# Nanobody design against YtxJ

The target was bacillithiol system protein YtxJ from unclassified Bacteroidota, possibly a single domain of it: MKWIEINNTRELEQFLANADKTQPLIIFKHSTRCSVSRMSKQLFEGEWKNDKEVYLINVVENRETSNSVASKFGIQHESPQILVIKNGRCIYDASHSMIDANTVSGYM

The starting binder was a 113-residue nanobody (VHH): QVQLQESGGGLVQPGGSLRLSCAASGTTIGSNWMGWYRQAPGKERELVASIFRDGDTVYAESVEGRFTISRDNVKNTLYLQMNSLKPEDTAMYYCRDEFEDSWGQGTQVTVSS

Predicted complex (target, then binder):
Amino acid sequence: MKWIEINNTRELEQFLANADKTQPLIIFKHSTRCSVSRMSKQLFEGEWKNDKEVYLINVVENRETSNSVASKFGIQHESPQILVIKNGRCIYDASHSMIDANTVSGYM
Amino acid sequence: QVQLQESGGGLVQPGGSLRLSCAASGTTIGSNWMGWYRQAPGKERELVASIFRDGDTVYAESVEGRFTISRDNVKNTLYLQMNSLKPEDTAMYYCRDEFEDSWGQGTQVTVSS
């Protein structure tokens, strides 16, 4: 599987604006200092059977960017959290133990 | 249901300015991720500018510094201020509501001497 890091708010805005909006864009918010988040990310990696890249925000180092996702889509921030963006809206989000690669694959 | 109507296009000389408007009904523009796109003859439709729900904006590199996207929530209208127009800005310009996946019918901008 392929991760694409979003390192600042400007990059987030560019990725969102320039994406094919008819296709899902997937954002995974990850806390590198939290063992639960590390396990969630590893489990997701192992179960993700799609060629689609997943965008990654390190919430410890990029808190402003992570908060910007919440404000842009009206979705409460959590970590770990996965969001599926399609047609200008967040059509699915899940956090903590609810993050499941098979569920997210269903939006492909 | 969402309806978007563009206006303000026309013929202008290089270096000139135009302000495009996109009047909306069936949605509240101030809450939505909105965009301006353009399509020149023989080319694919391309993003010109976006304004997100939170007010942040993005511009295509070719127009940054010359174009400004904005909105008026009282009039429920999206704008594109286009300054320092060039012949390569000639295109049909479209308003899009990204949240509702809705398009306007377009307004023609022609930049020619």

The site spanned helical target residues, including R10, E13, L16, A17, S71, K72 and F73, along with K21, N87 and G88 in loops and R89 on a strand. Numbering is sequential along each chain and follows no antibody scheme. All structures and outcomes here were computed, and none was tested experimentally.

## 1. D101T

The predicted binding call for D101T was no change from the starting design. In CDR3, aspartate had grazed target N87, while threonine rested against it, and binder F52 gained contact with target A17. These additions apparently counted for little, and the edit was dropped.

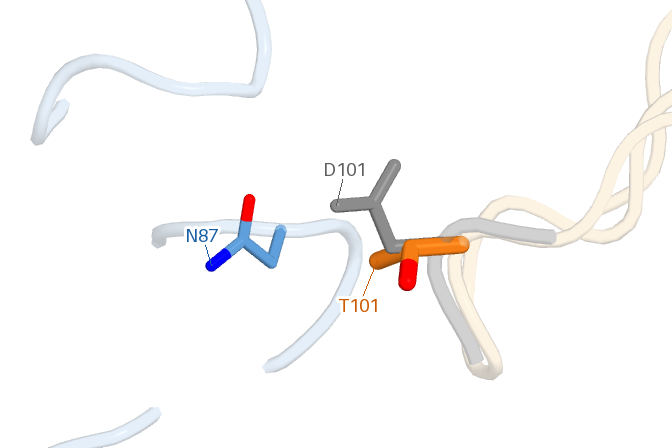
D101T beside target N87, with the old side chain gray, the new one orange and target residues blue. Dashes in these pictures mark polar contacts in a single prediction; the text counts only contacts that most of the models share.

## 2. S50T + F99S

The predicted verdict on S50T + F99S was beneficial. In CDR3, serine gave up phenylalanine's contact with target R89, kept the backbone hydrogen bond to it, and added a hydrogen bond to the backbone of target G88. In CDR2, T50 only brushed target A17, as serine had, while binder F52 settled against A17. The new bond may have helped, but neither edit was isolated. This became the best design so far.

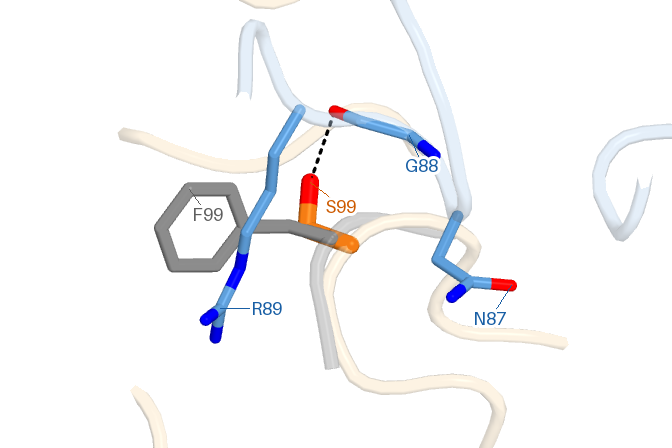
F99S with target N87, G88 and R89.

## 3. I29V + T50S + D56N + E98Y

The predicted interface for I29V + T50S + D56N + E98Y was far worse than that of the best design so far. The variant could not be placed reliably on the target. D56N removed the charge behind a salt bridge to target K72, and E98Y put a bulky ring where glutamate had met target K21. Positions 29 and 50 had made little or no contact. The cause remained unresolved.

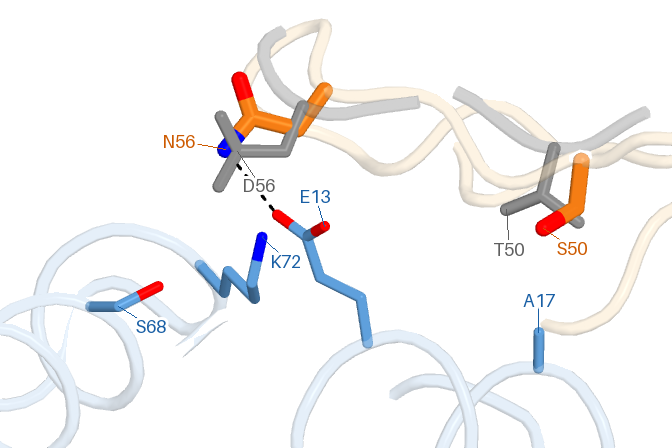
D56N and T50S with target E13, A17, S68 and K72.

## 4. D101T

D101T, now on the T50/S99 background, was predicted to strengthen the interaction. Neither residue at 101 held a lasting contact with the target, and binder S99 lost its hydrogen bond to target G88, so the contacts did not explain the gain. Comparison with variant 1 suggested that the effect depended on the surrounding sequence. The edit was carried forward.

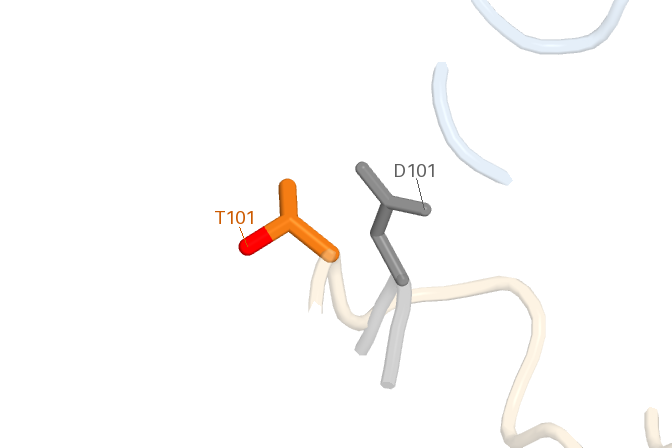
D101T, with no target residue near enough to be drawn.

## 5. I29V + D56G

The binding call for I29V + D56G was no predicted change. Position 29 in CDR1 stayed off the interface. In CDR2, D56 had formed a salt bridge with target K72 while pressing against the negatively charged target E13. Glycine lost the bridge and only skimmed E13, which now lay near binder D54. Neither edit was kept.

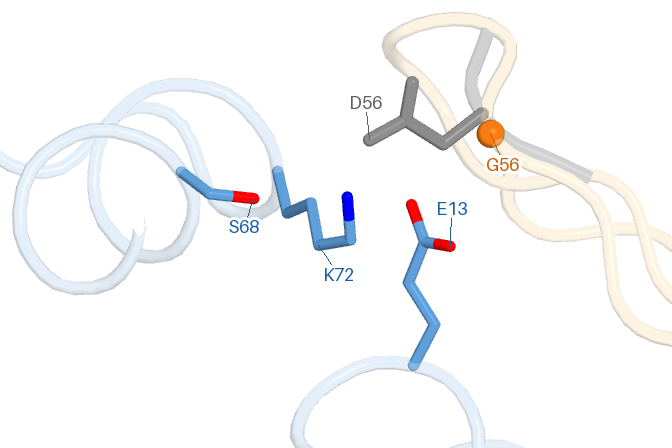
D56G with target E13, S68 and K72.

## 6. D56G

For D56G alone, the modelled verdict was inconsequential, and it was not adopted. The contacts changed just as in variant 5. Aspartate's attraction to target K72 may have been offset by repulsion from target E13, leaving little to lose by removing the side chain.

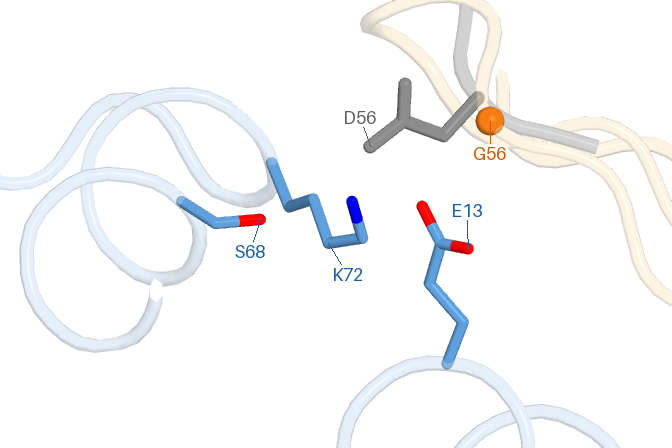
D56G with target E13, S68 and K72.

## 7. D56H

The predicted interface for D56H was about equal to that of the best design so far. Histidine replaced the salt bridge to target K72 with a hydrogen bond to target E13, and binder D54 lost some contact with target S71. Trading one partner for another apparently came out even, so D56 stayed.

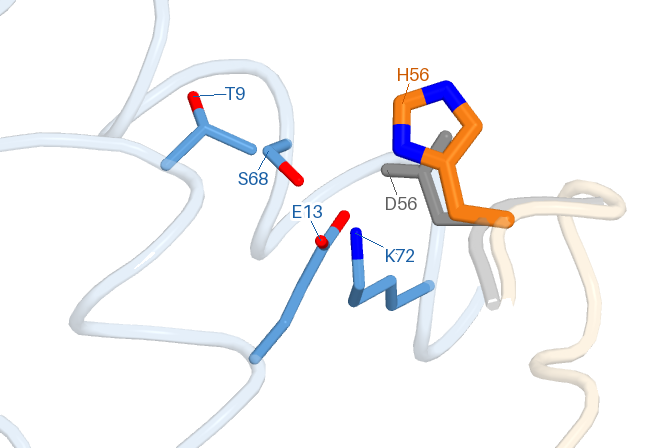
D56H with target T9, E13, S68 and K72.

## 8. R53E

R53E was predicted to weaken the interaction greatly, leaving no dependable model of the complex. Arginine in CDR2 had lain against target K72. An acid might seem a natural partner for lysine, but it also made three consecutive interface residues of this loop acidic, at 53, 54 and 56. The loop may have needed a longer or positively charged side chain here.

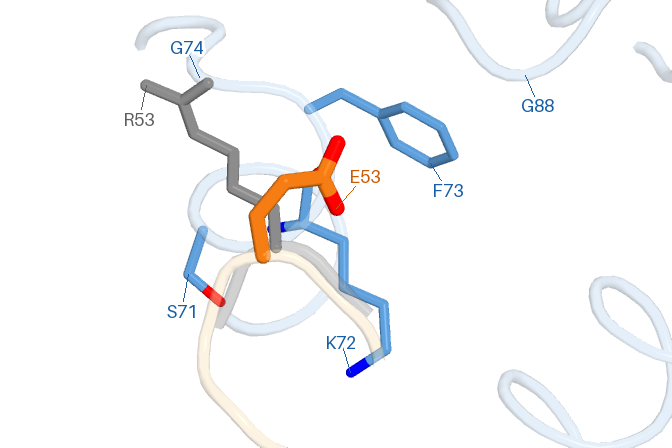
R53E laid onto the earlier design's pose, with target S71, K72, F73 and G74.

## 9. S31R + T50S + D56S + T101D

The predicted call for S31R + T50S + D56S + T101D was a loss. S56 exchanged the salt bridge for hydrogen bonds to target E13 and K72. S50 still just reached target A17, and positions 31 and 101 remained clear of the target. Undoing the gain from variant 4 was a plausible cause, though T101D was not isolated here.

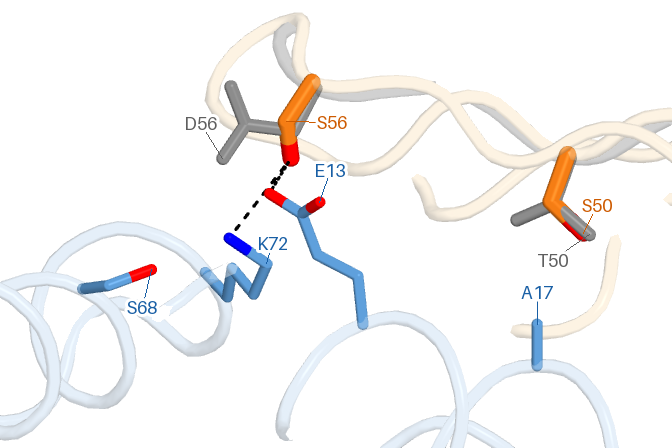
D56S and T50S with target E13, A17, S68 and K72.

## 10. W33Q + F52R + R53Y + S99R

The modelled verdict on W33Q + F52R + R53Y + S99R was strongly detrimental, and no trustworthy binding mode emerged. W33 in CDR1 had covered target L16, K21, F73 and G88, while F52 in CDR2 had covered target E13, L16, A17 and K72. Polar replacements probably suited this partly hydrophobic patch poorly. The variant also altered R53's contact with target K72 and put a positive charge at 99 beside target R89, so no single edit could be blamed.

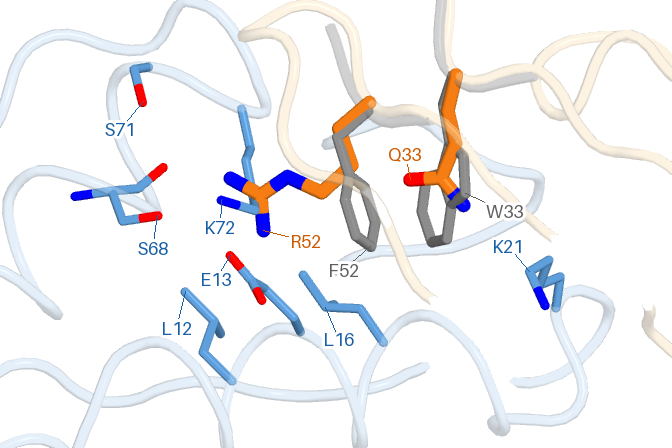
W33Q and F52R laid onto the earlier design's pose, with target residues including E13, L16, K21 and K72.

## 11. I29V + S31E + D56G + S99Y

The predicted interface for I29V + S31E + D56G + S99Y was better than that of the best design so far. Y99 lay against target R89 and hydrogen-bonded to it through the backbone, where serine had also touched and bonded to R89. An aromatic ring offers arginine a broad surface, which may have helped.

V29 and E31 stayed off the target, and G56 again shed the salt bridge, with binder D54 near target E13. Binder V58 gained contact with target Q14, and binder T101 with target N87. Since I29V + D56G had been neutral, S99Y, S31E or the combination probably mattered. All four edits were carried forward.

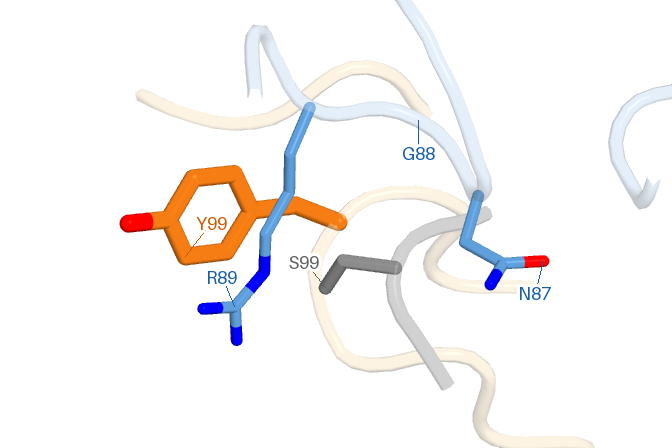
S99Y with target N87, G88 and R89.

## 12. T50S + Y99S

T50S + Y99S was predicted to weaken the interaction sharply, and the binder's placement became uncertain. The edits removed a methyl group from T50, which by now sat against target A17, and the ring that had met target R89. Both serines had been tolerated in earlier designs, so this background seemed more dependent on one or both contacts.

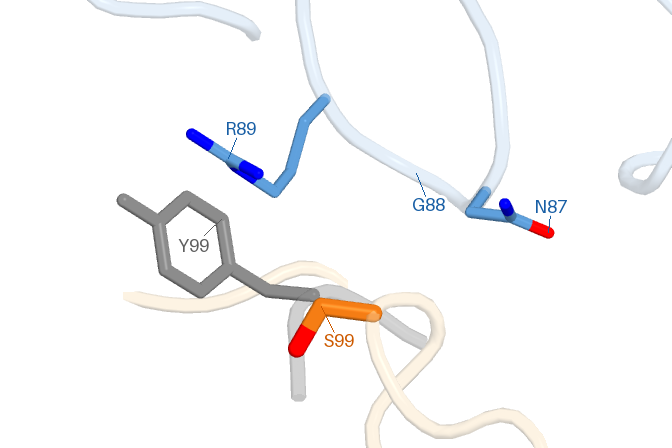
Y99S with target N87, G88 and R89.

## 13. E98H

The predicted call for E98H was a large loss, with no reliable bound arrangement. Glutamate in CDR3 had rested against target K21. Although they formed no salt bridge, a flexible acid probably suited the lysine better than a largely neutral ring did. This also made E98Y a suspect in variant 3.

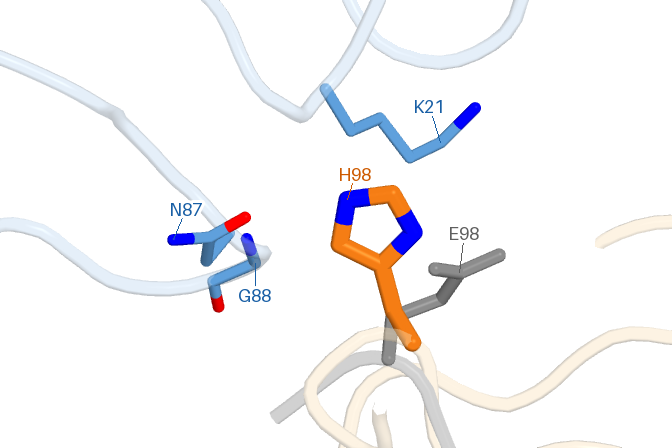
E98H laid onto the earlier design's pose, with target K21, N87 and G88.

## 14. D54E + G56H

The modelled verdict on D54E + G56H was strongly detrimental. E54 kept the salt bridge to target K72 and stayed near target E13, but lost aspartate's hydrogen bond and contact with target S71. H56 hydrogen-bonded to E13, and binder V58 lost target Q14. Histidine at 56 had been tolerated on an earlier background, so the longer acid at 54 was the likelier problem.

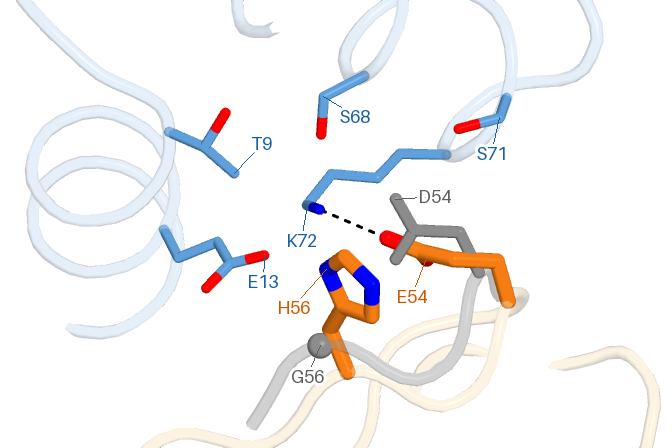
D54E and G56H with target E13, S68, S71 and K72.

## 15. F52Y + D54G + E98T + E100V

The predicted interface for F52Y + D54G + E98T + E100V was far poorer than that of the best design so far, and its geometry was unresolved. Three acids disappeared: D54 from target S71 and K72, E98 from target K21, and E100 from its salt bridge with target R89. Position 52 also gained a hydroxyl at the patch around target L16. Lost charge pairing was a plausible, unisolated cause.

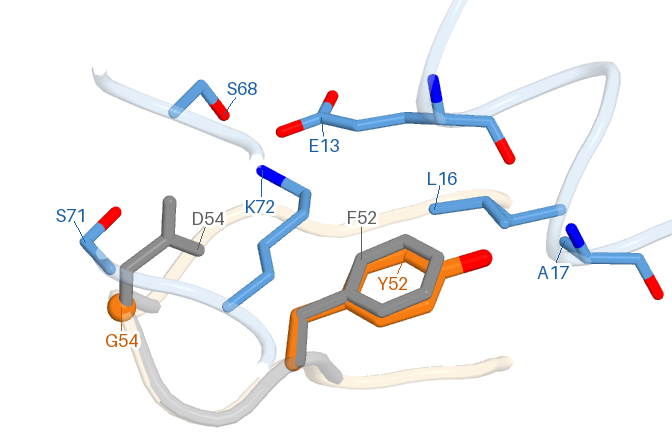
F52Y and D54G laid onto the earlier design's pose, with target E13, L16, A17, S71 and K72.

## 16. D54S + Y99H

D54S + Y99H was predicted to weaken the interaction severely, and no convincing complex formed in the model. Serine could not supply D54's salt bridge to target K72, and histidine offered target R89 a smaller, more polar ring. Either change could have been responsible.

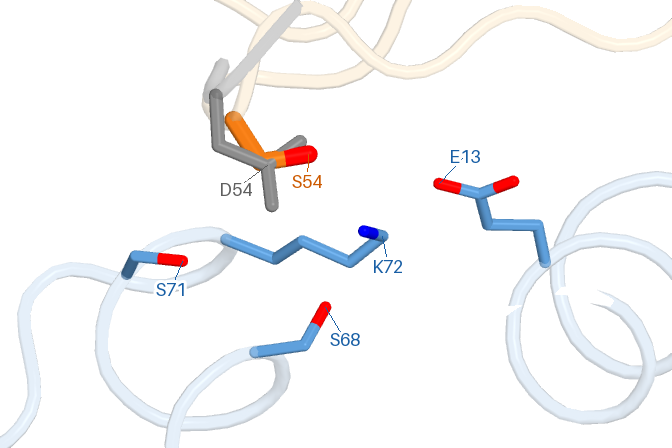
D54S laid onto the earlier design's pose, with target E13, S68, S71 and K72.

## 17. G56A + V58A

The predicted call for G56A + V58A was a heavy loss, with the binder's position left in doubt. V58 in CDR2 had spanned target E13, Q14 and A17, which alanine was probably too short to do. Position 56 had accepted larger residues on an earlier background, pointing tentatively to V58A.

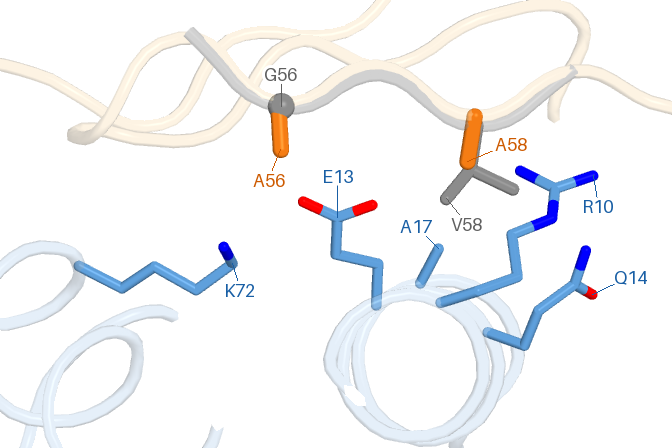
V58A and G56A laid onto the earlier design's pose, with target E13, Q14, A17 and K72.

## 18. R53K

The modelled verdict on R53K was inconsequential. Lysine only grazed target S71 and K72, whereas arginine had lain against K72. Together with R53E, this suggested that a long, positive side chain mattered more than that particular contact. R53 was retained.

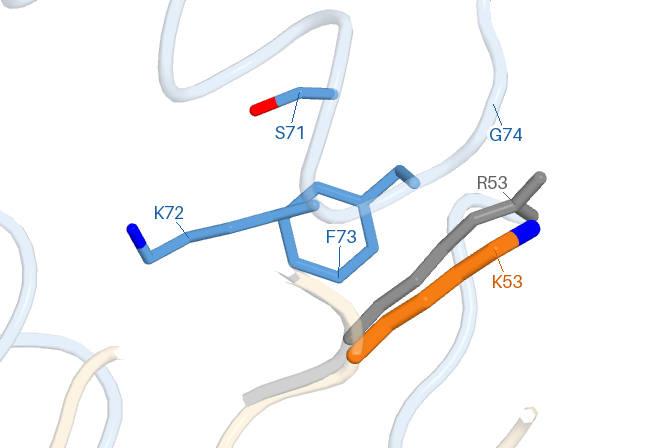
R53K with target S71, K72, F73 and G74.

## 19. F52L + D54G + Y99F + E100G

The predicted interface for F52L + D54G + Y99F + E100G was much worse than that of the best design so far, with no credible docking. The glycines removed the salt bridges to target K72 and R89, and leucine offered less surface to the patch around target L16. F99 kept a ring, which had contacted R89 in the starting design. The missing acids were plausible causes, but the effects could not be separated.

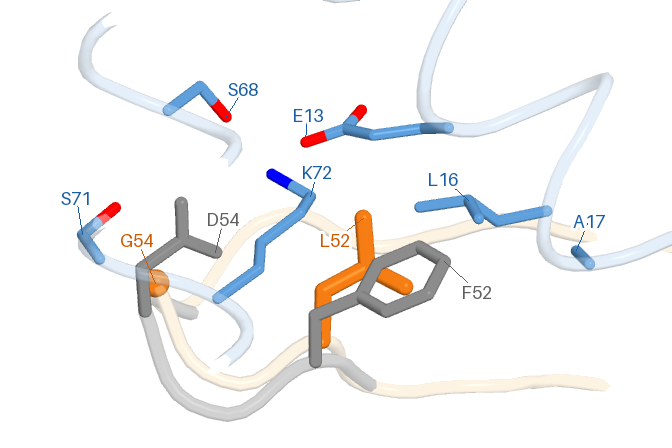
F52L and D54G laid onto the earlier design's pose, with target E13, L16, A17, S71 and K72.

## Final design

Variant 11 was the best overall, with a confidently modelled interface predicted to be far better than the starting one. It differed from the start by I29V + S31E + S50T + D56G + F99Y + D101T.

Final sequence: QVQLQESGGGLVQPGGSLRLSCAASGTTVGENWMGWYRQAPGKERELVATIFRDGGTVYAESVEGRFTISRDNVKNTLYLQMNSLKPEDTAMYYCRDEYETSWGQGTQVTVSS

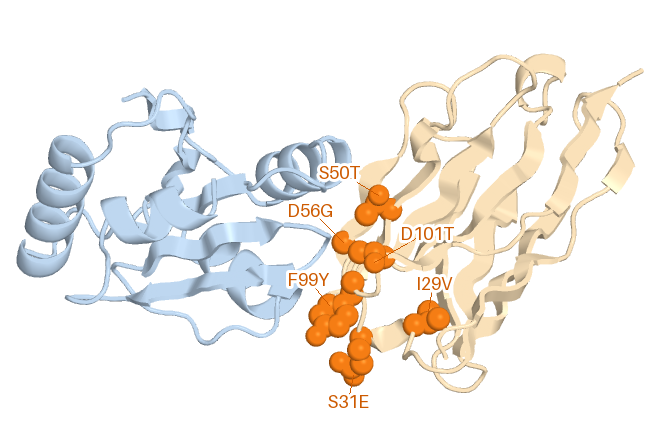
The final complex, with the target pale blue, the binder pale orange and side chains that differ from the start as orange spheres.

## What the target wants

The predictions favored hydrophobic cover around target L16, A17 and F73, supplied by the binder's aromatic W33 and F52, with L47, T50 and V58 around A17. They also favored binder acids facing the target's basic residues: a short D54 reaching both S71 and K72, E98 beside K21, E100 paired with R89, and the unedited framework E64 paired with R10. The best design also had tyrosine at 99 against target R89 and threonine at 101 beside target N87. Binder position 53 accepted arginine or lysine, while 56, between opposite target charges, tolerated aspartate, glycine or histidine.

The clearest changes to avoid were glutamate at 53 and histidine at 98, each tested alone. Combined edits also argued, less directly, against replacing D54 or E100, making 33 or 52 polar, and shrinking 58 or, in the final background, 50 and 99 together.